# Designing a minibinder for nucleoid-associated protein F4048_01025

The target is nucleoid-associated protein F4048_01025 from Gammaproteobacteria.

Target sequence: MKKINDLGDFLGQAQQMQAHMQQLQSEITKTEVVGESGAGLVRLTMNGAHEVLKVSVDPSLMNPEESEILEELIAAAANDAARRVEAAHQKKMSEMAGGLGGLGGLARKLSG

Starting binder: PSAYLQAFLDIEAERRSLPPGSEAARILGGLQETMAEFPRRFGPADREARRTLRDQLRRYRAQ

Predicted complex (target, then binder):
């Protein structure tokens, strides 16, 4: 017969993990990162759904003579932001997998 | 199997050891449903993200 406190603790942790995962699912598209290029001359805000929310360009690039470099820096800032979104996703997934692994270990002990 | 899949299977084994229809079994089943959906949110973002970004930049420039 399993101890009531051990099962209850396990179930509480399972419920907390489920709520945390559901919260992350609802919040992932709202998480914002800022990608940069040209030492900050171009800054691009992107959310977790990879939507571009804002582009900020230094006034020094706002003339016809700088148009090619501006285009390159916008592309670079966008790629930097996308890398940051992916890194944030991987970090959240890794943290979740770690917590789930611990919960799975508790499940094995209770089942055995 | 991956650590994620192994955790899912470990939780399933415990769930099956519980009385069917019990609140405890429902709690674990709920977690497993969430686990099944969770990777979909973190799926193949890079290629789709780049296409979406191009489309949004085009709209931004057209303003």
């Amino acid at each position: 017969m399993k101890k009531i406190n051990d099962l209850g603790d396990f179930l509480g942790q399972a419920q907390q993990m489920q709520a945390h995962m559901q919260q992350l699912q609802s919040e992932i598209t709202k998480t914002e990162v800022v990608g940069e290029s040209g030492a900050g001359l171009v800054r691009l805000t992107m959310n977790g759904a990879h939507e571009v929310l804002k582009v900020s360009v230094d006034p020094s690039l706002m003339n016809p003579e700088e148009s090619e470099i501006l285009e390159e820096l916008i592309a670079a800032a966008a790629n930097d932001a996308a890398r940051r979104v992916e890194a944030a996703h991987q970090k959240k997934m890794s943290e979740m997998a770690g917590g789930l692994g611990g919960l799975g270990g508790l499940a094995r002990k209770l089942s055995g | 199997p991956s650590a994620y899949l192994q955790a899912f299977l470990d939780i399933e084994a415990e769930r099956r050891s519980l009385p069917p229809g019990s609140e405890a079994a429902r709690i674990l089943g709920g977690l497993q449903e969430t686990m099944a959906e969770f990777p979909r949110r973190f799926g193949p973002a890079d290629r789709e993200a780049r296409r979406t970004l191009r489309d949004q930049l085009r709209r931004y420039r057209a303003q």

All structures and binding effects here are computed, and only experiments could confirm them.

## Trial 1: L18H

Binder Leu18, in the loop after the first helix, only grazes target Leu7. With histidine there, the design is predicted to bind better and becomes the parent, the best design so far, on which further changes are made. His18 rests against target Leu7, so its flat ring may fit this edge of the interface more closely.

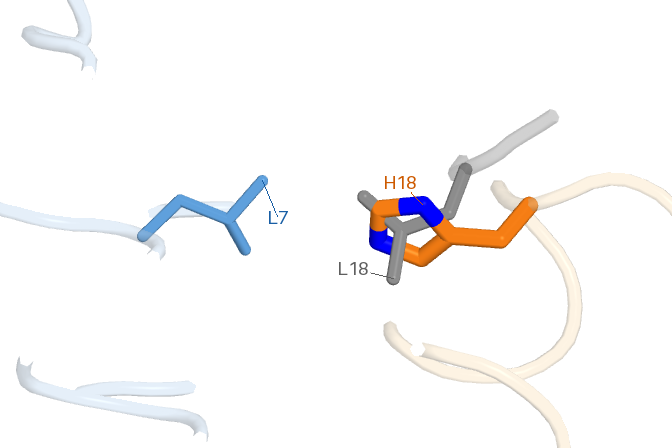
L18H beside target Leu7, with the old side chain gray, the new one orange and the target blue. Only one of the repeated predictions is pictured each time, with dashes for its possible hydrogen bonds; the text goes by what most predictions agree on, which may be fewer bonds.

## Trial 2: P39Y

Pro39, in the binder's second helix, makes only glancing contact with target Met93. Tyrosine brings a predicted gain and is carried forward. Its ring lies against Met93, while binder Phe38 now reaches target Ile28 and binder Arg41 hydrogen-bonds to target Gln25. Aromatic rings pair well with methionine, and removing proline may also relax the helix.

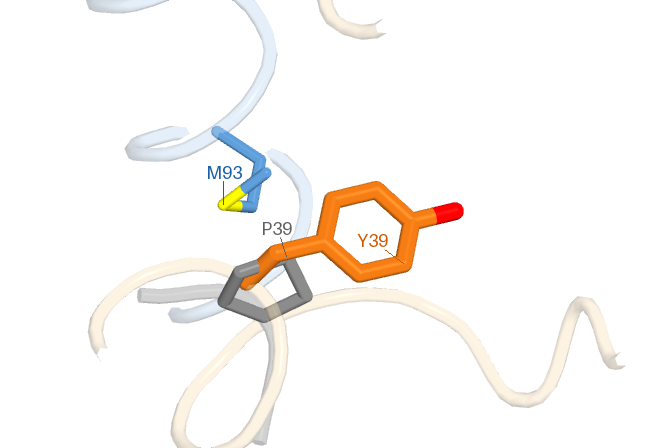
P39Y with target Met93.

## Trial 3: E14L + R47P

Binder Glu14, in the first helix, touches target Phe10 and Leu110 and hydrogen-bonds to Ser111. Arg47, in the binder's third helix, has no lasting target contact. The pair comes out level in the prediction, and the parent stays. Leu14 keeps the nonpolar contacts, adds target Ala107 and bonds to Ser111 through its backbone, while Pro47 stays clear. Binder His18 loses target Leu7, which may offset any benefit.

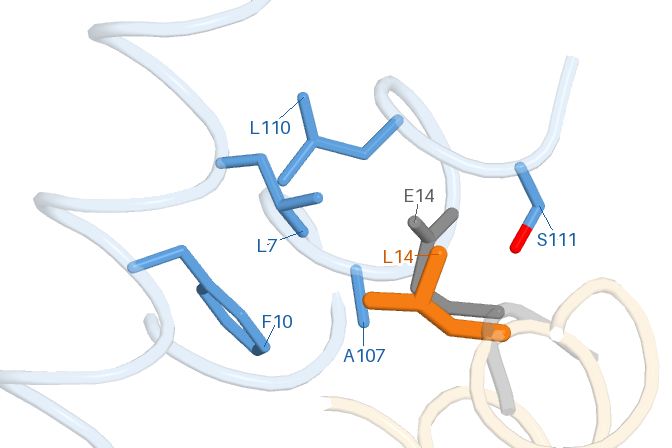
E14L among target Leu7, Phe10, Ala107, Leu110 and Ser111.

## Trial 4: R47P

The change at binder Arg47, which lies off the interface, is now made alone. It is predicted to be harmless, but is not adopted. Proline makes no sustained contact either, and its position near the start of a helix probably accommodates the rigid ring.

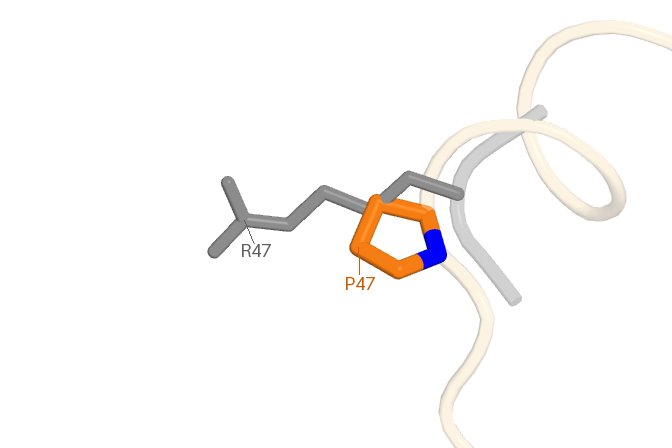
R47P, with no target residue close enough to draw.

## Trial 5: E12D

Glu12 sits in the binder's first helix without engaging the target. Aspartate leaves predicted binding about the same, so the parent stands. The shorter side chain keeps the negative charge and likewise finds no partner on the target.

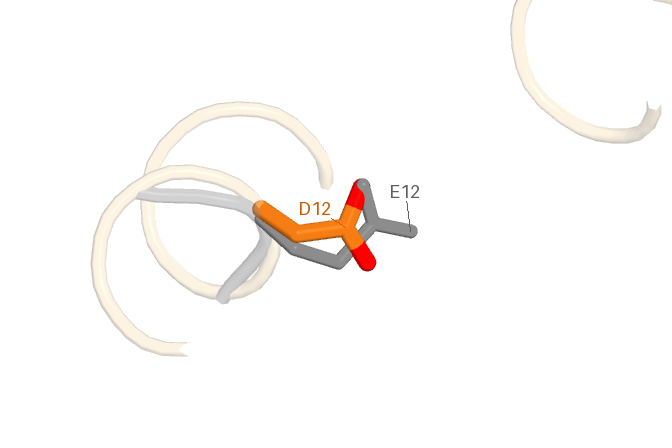
E12D, with no target residue in drawing range.

## Trial 6: T52I

Thr52, in the binder's third helix, has no regular contact with the target. Isoleucine is expected neither to help nor to hurt, and is set aside. It also stays off the interface, where extra nonpolar surface presumably has nothing to cover.

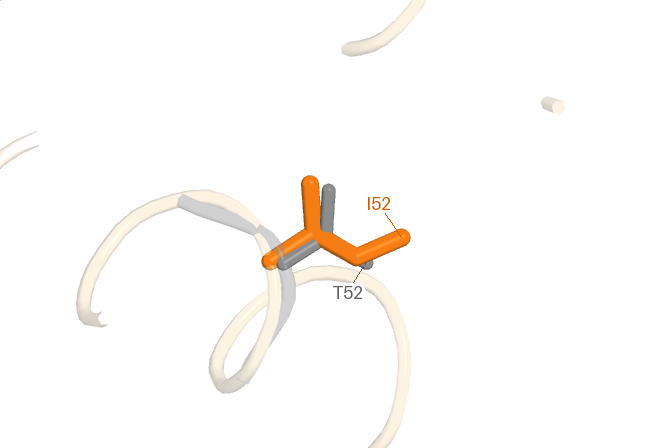
T52I, with no target residue near enough to show.

## Trial 7: D10K + L31K

Binder Asp10, in the first helix, lies against target Gly104 and forms a salt bridge with Arg108. Binder Leu31, in the second, nestles against target Ala14, Met17 and Gln18. The double change is predicted to bind far worse and is dropped.

No reliable bound arrangement emerges, so the new contacts are unknown. Lysine at position 10 would face the like charge of target Arg108, and lysine at 31 would bring charge into a largely nonpolar patch. Either or both could explain the loss.

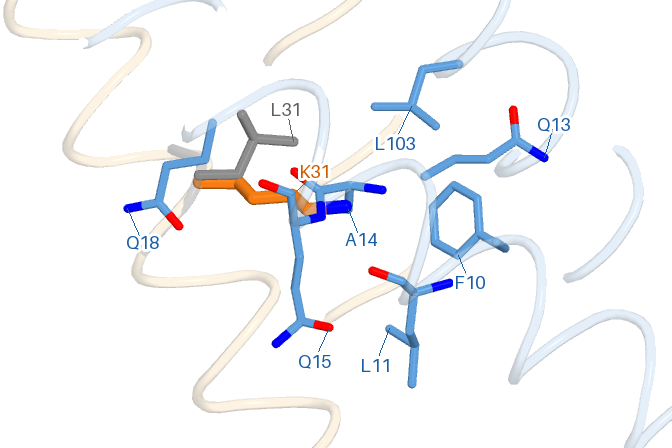
L31K laid onto the parent's pose, with target Phe10, Leu11, Gln13, Ala14, Gln15, Gln18 and Leu103.

## Trial 8: F38A + F42W

Both phenylalanines belong to the binder's second helix. Phe38 covers target Met21, Gln25, Ile28, Met93 and Met96, and Phe42 meets target Gln25, Ile28, His89 and Met93. The variant comes out behind in the prediction and is discarded.

Trp42 keeps those partners and adds hydrogen bonds to target His89 and, through backbone, Gln90. Ala38 retains only Gln25. Binder Leu31 also loses target Met17, and binder Arg41 loses its bond to Gln25. The gap left at position 38 is a plausible cause, though the two changes are not separated.

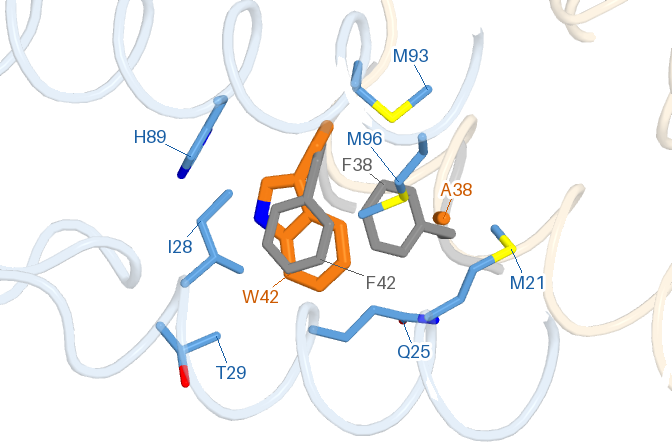
F38A and F42W with target Met21, Gln25, Ile28, Thr29, His89, Met93 and Met96.

## Trial 9: E14L + Q56T

Binder Glu14 again starts against target Phe10, Leu110 and Ser111, while Gln56, in the binder's third helix, lies off the interface. This combination is predicted to be helpful and becomes the parent. Leu14 contacts target Phe10, Ala107 and Leu110, with a backbone hydrogen bond to Ser111, and Thr56 makes no lasting contact. Leucine suits that nonpolar patch, but it made the same contacts in trial 3 without a predicted gain. The contacts do not explain the difference, and neither change can take the credit alone.

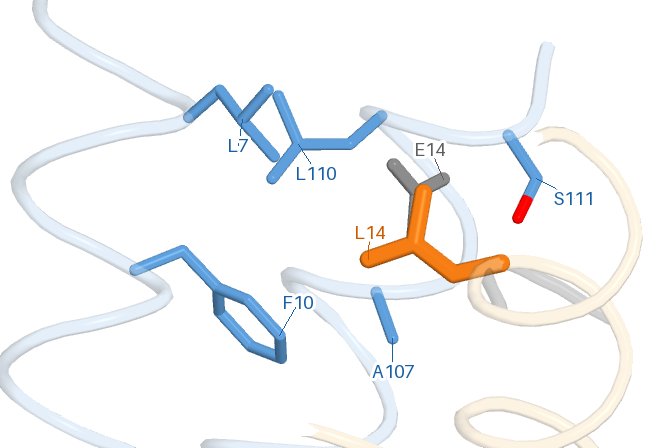
E14L with target Leu7, Phe10, Ala107, Leu110 and Ser111.

## Trial 10: I11L

Ile11, in the binder's first helix, brushes target Leu103 and Ala107. Leucine is predicted to bind about as well, and the parent is kept. The new side chain leans on target Phe10, apparently trading one nonpolar fit for a comparable one.

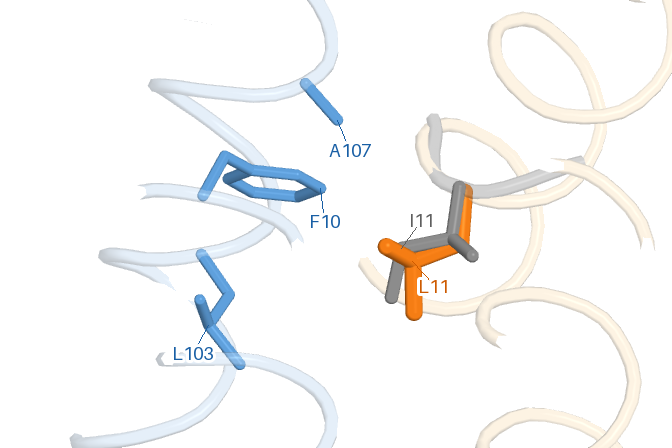
I11L near target Phe10, Leu103 and Ala107.

## Trial 11: A45P

Binder Ala45 lies in the loop before the third helix, with no persistent target contact. Proline gives neither a predicted gain nor a loss and is not retained. It too stays clear of the target, and the loop seems to tolerate a stiffer backbone.

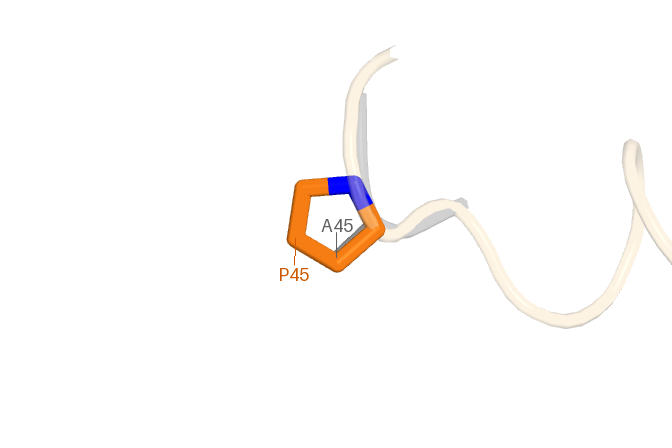
A45P, with no target residue close enough to appear.

## Trial 12: L14A

Binder Leu14 rests against target Phe10, Ala107 and Leu110 and has a backbone bond to Ser111. Trimming it to alanine is predicted to be harmless, though the parent keeps leucine. Ala14 only skims target Phe10, Ala107 and Ser111. Leucine's packing therefore seems dispensable, which weakens it as an explanation for trial 9.

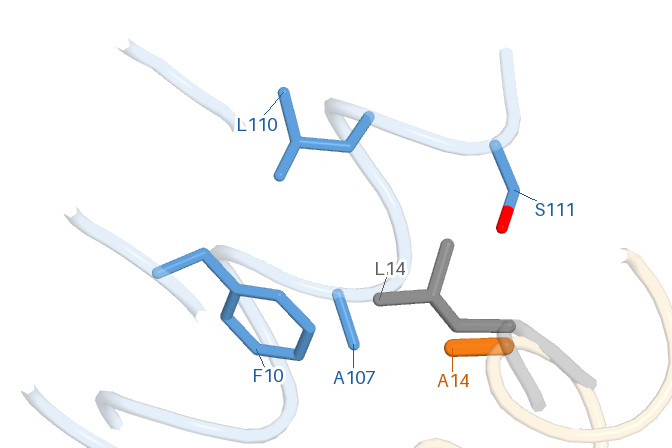
L14A with target Phe10, Ala107, Leu110 and Ser111.

## Trial 13: A7L

Ala7, in the binder's first helix, sits against target Leu100. Leucine is expected to hurt and is left behind. It reaches target Met17 and Leu103 as well as Leu100, but its neighbors shift. Binder Tyr4 loses target Ala97, binder Asp10 loses target Gly104, and binder Met35 exchanges target Leu100 for Met17. The larger side chain probably acts as a wedge in an already close fit.

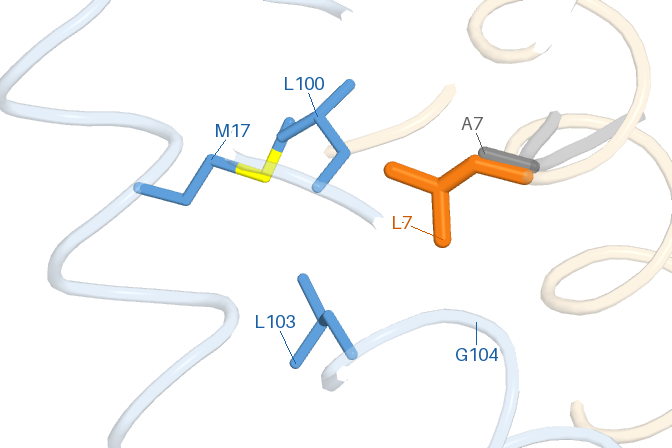
A7L among target Met17, Leu100, Leu103 and Gly104.

## Trial 14: E37Q + F42Q

In the binder's second helix, Glu37 lightly touches target Gln25, and Phe42 spreads across target Gln25, Ile28, Thr29, His89 and Met93. The result is a large predicted loss, and the parent stays. Gln37 still only grazes Gln25, Gln42 keeps just Ile28, and binder Arg41 loses its hydrogen bond to Gln25. Replacing a broad ring with a flexible polar chain is the likelier cause, although E37Q may contribute.

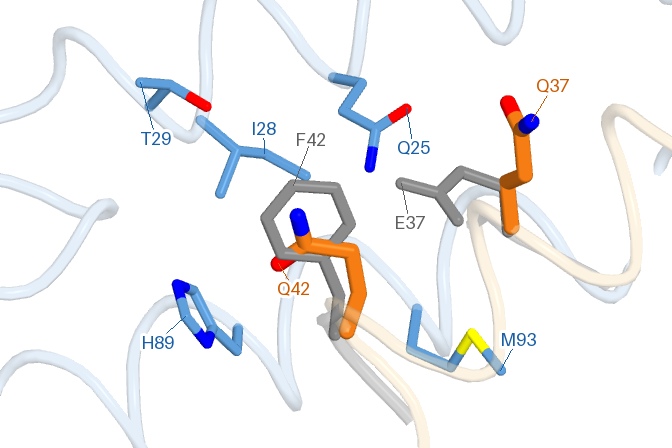
E37Q and F42Q with target Gln25, Ile28, Thr29, His89 and Met93.

## Trial 15: L14N

Binder Leu14, beside target Phe10, Ala107, Leu110 and Ser111, now becomes asparagine. Predicted binding holds about level, and the change is not taken up. Asn14 gives up Leu110 but still touches Phe10 and Ala107, and it hydrogen-bonds to Ser111 and the backbone of Ala107. Together with the alanine result, this suggests a permissive position.

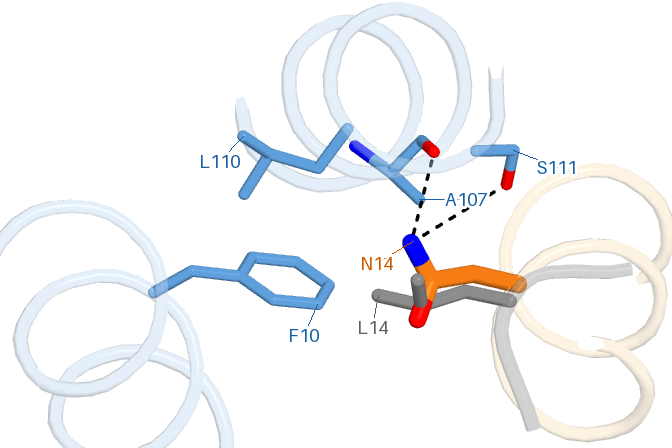
L14N with target Phe10, Ala107, Leu110 and Ser111.

## Trial 16: L28T + F38L

Along the binder's second helix, Leu28 contacts target Phe10 and Leu11, and Phe38 contacts target Met21, Leu24, Gln25, Ile28, Met93 and Met96. The variant comes out even in the prediction and does not replace the parent. Thr28 keeps Phe10, while Leu38 keeps Met21, Gln25 and Met93. Leucine may preserve enough of the nonpolar packing that alanine gave up in trial 8, though the accompanying changes differ.

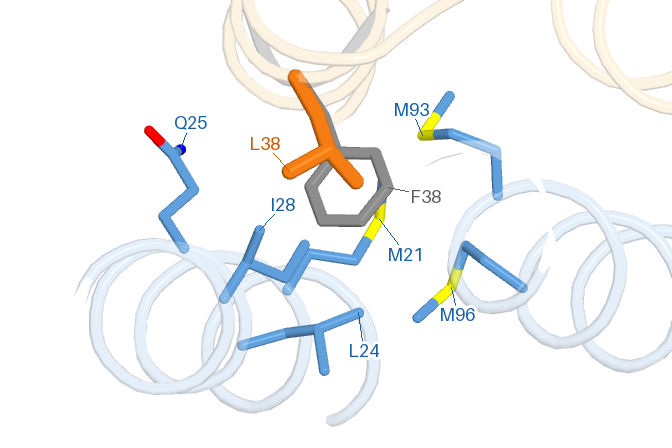
F38L with target Met21, Leu24, Gln25, Ile28, Met93 and Met96.

## The resulting design

The best design comes from trial 9 and carries E14L + L18H + P39Y + Q56T. It is predicted to bind far better than the starting binder, with a confidently modelled interface.

Final binder: PSAYLQAFLDIEALRRSHPPGSEAARILGGLQETMAEFYRRFGPADREARRTLRDTLRRYRAQ

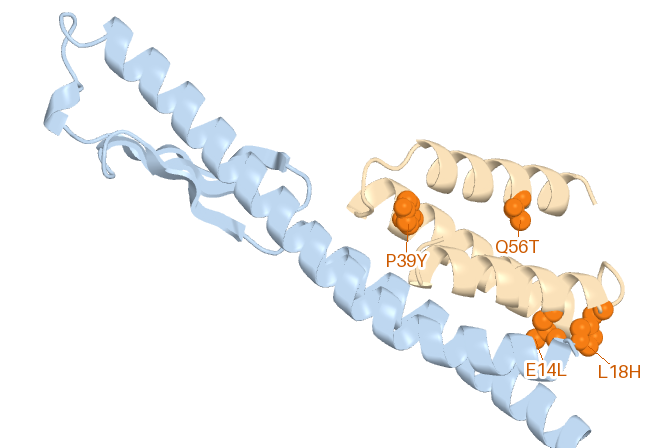
The final complex, with the target pale blue, the binder pale orange and the changed side chains as orange spheres.

## What the target wants

The predictions favor broad nonpolar coverage of the target's helices, led by the binder's second helix. There, Ala24, Ile27 and Leu28 gather around target Leu11, while Leu31 and Met35 cover target Ala14, Met17, Met21 and Leu100. Binder Phe38, Tyr39 and Phe42 converge on target Met93. Aromatic side chains appear to suit positions 39 and 42, and position 38 seems to accept leucine as well as phenylalanine. Polar contacts accompany this packing: binder Gly30 and Thr34 bond to target Gln18, and binder Arg41 to target Gln25.

On the first helix, the predictions favor a small residue at position 7, beside Tyr4, which spans target Met21, Met93, Met96, Ala97 and Leu100. Binder Asp10 complements the charge of target Arg108. Position 14 accepts leucine, alanine or asparagine. In the loop that follows, histidine is favored over leucine at 18, although it is not among the final design's main contacts. The single changes at 12, 45, 47 and 52, off the interface, make little predicted difference.

The predictions argue most directly against added bulk at binder position 7. From paired changes, and so less certainly, they also argue against lysine at 10 or 31, alanine at 38 and glutamine at 42.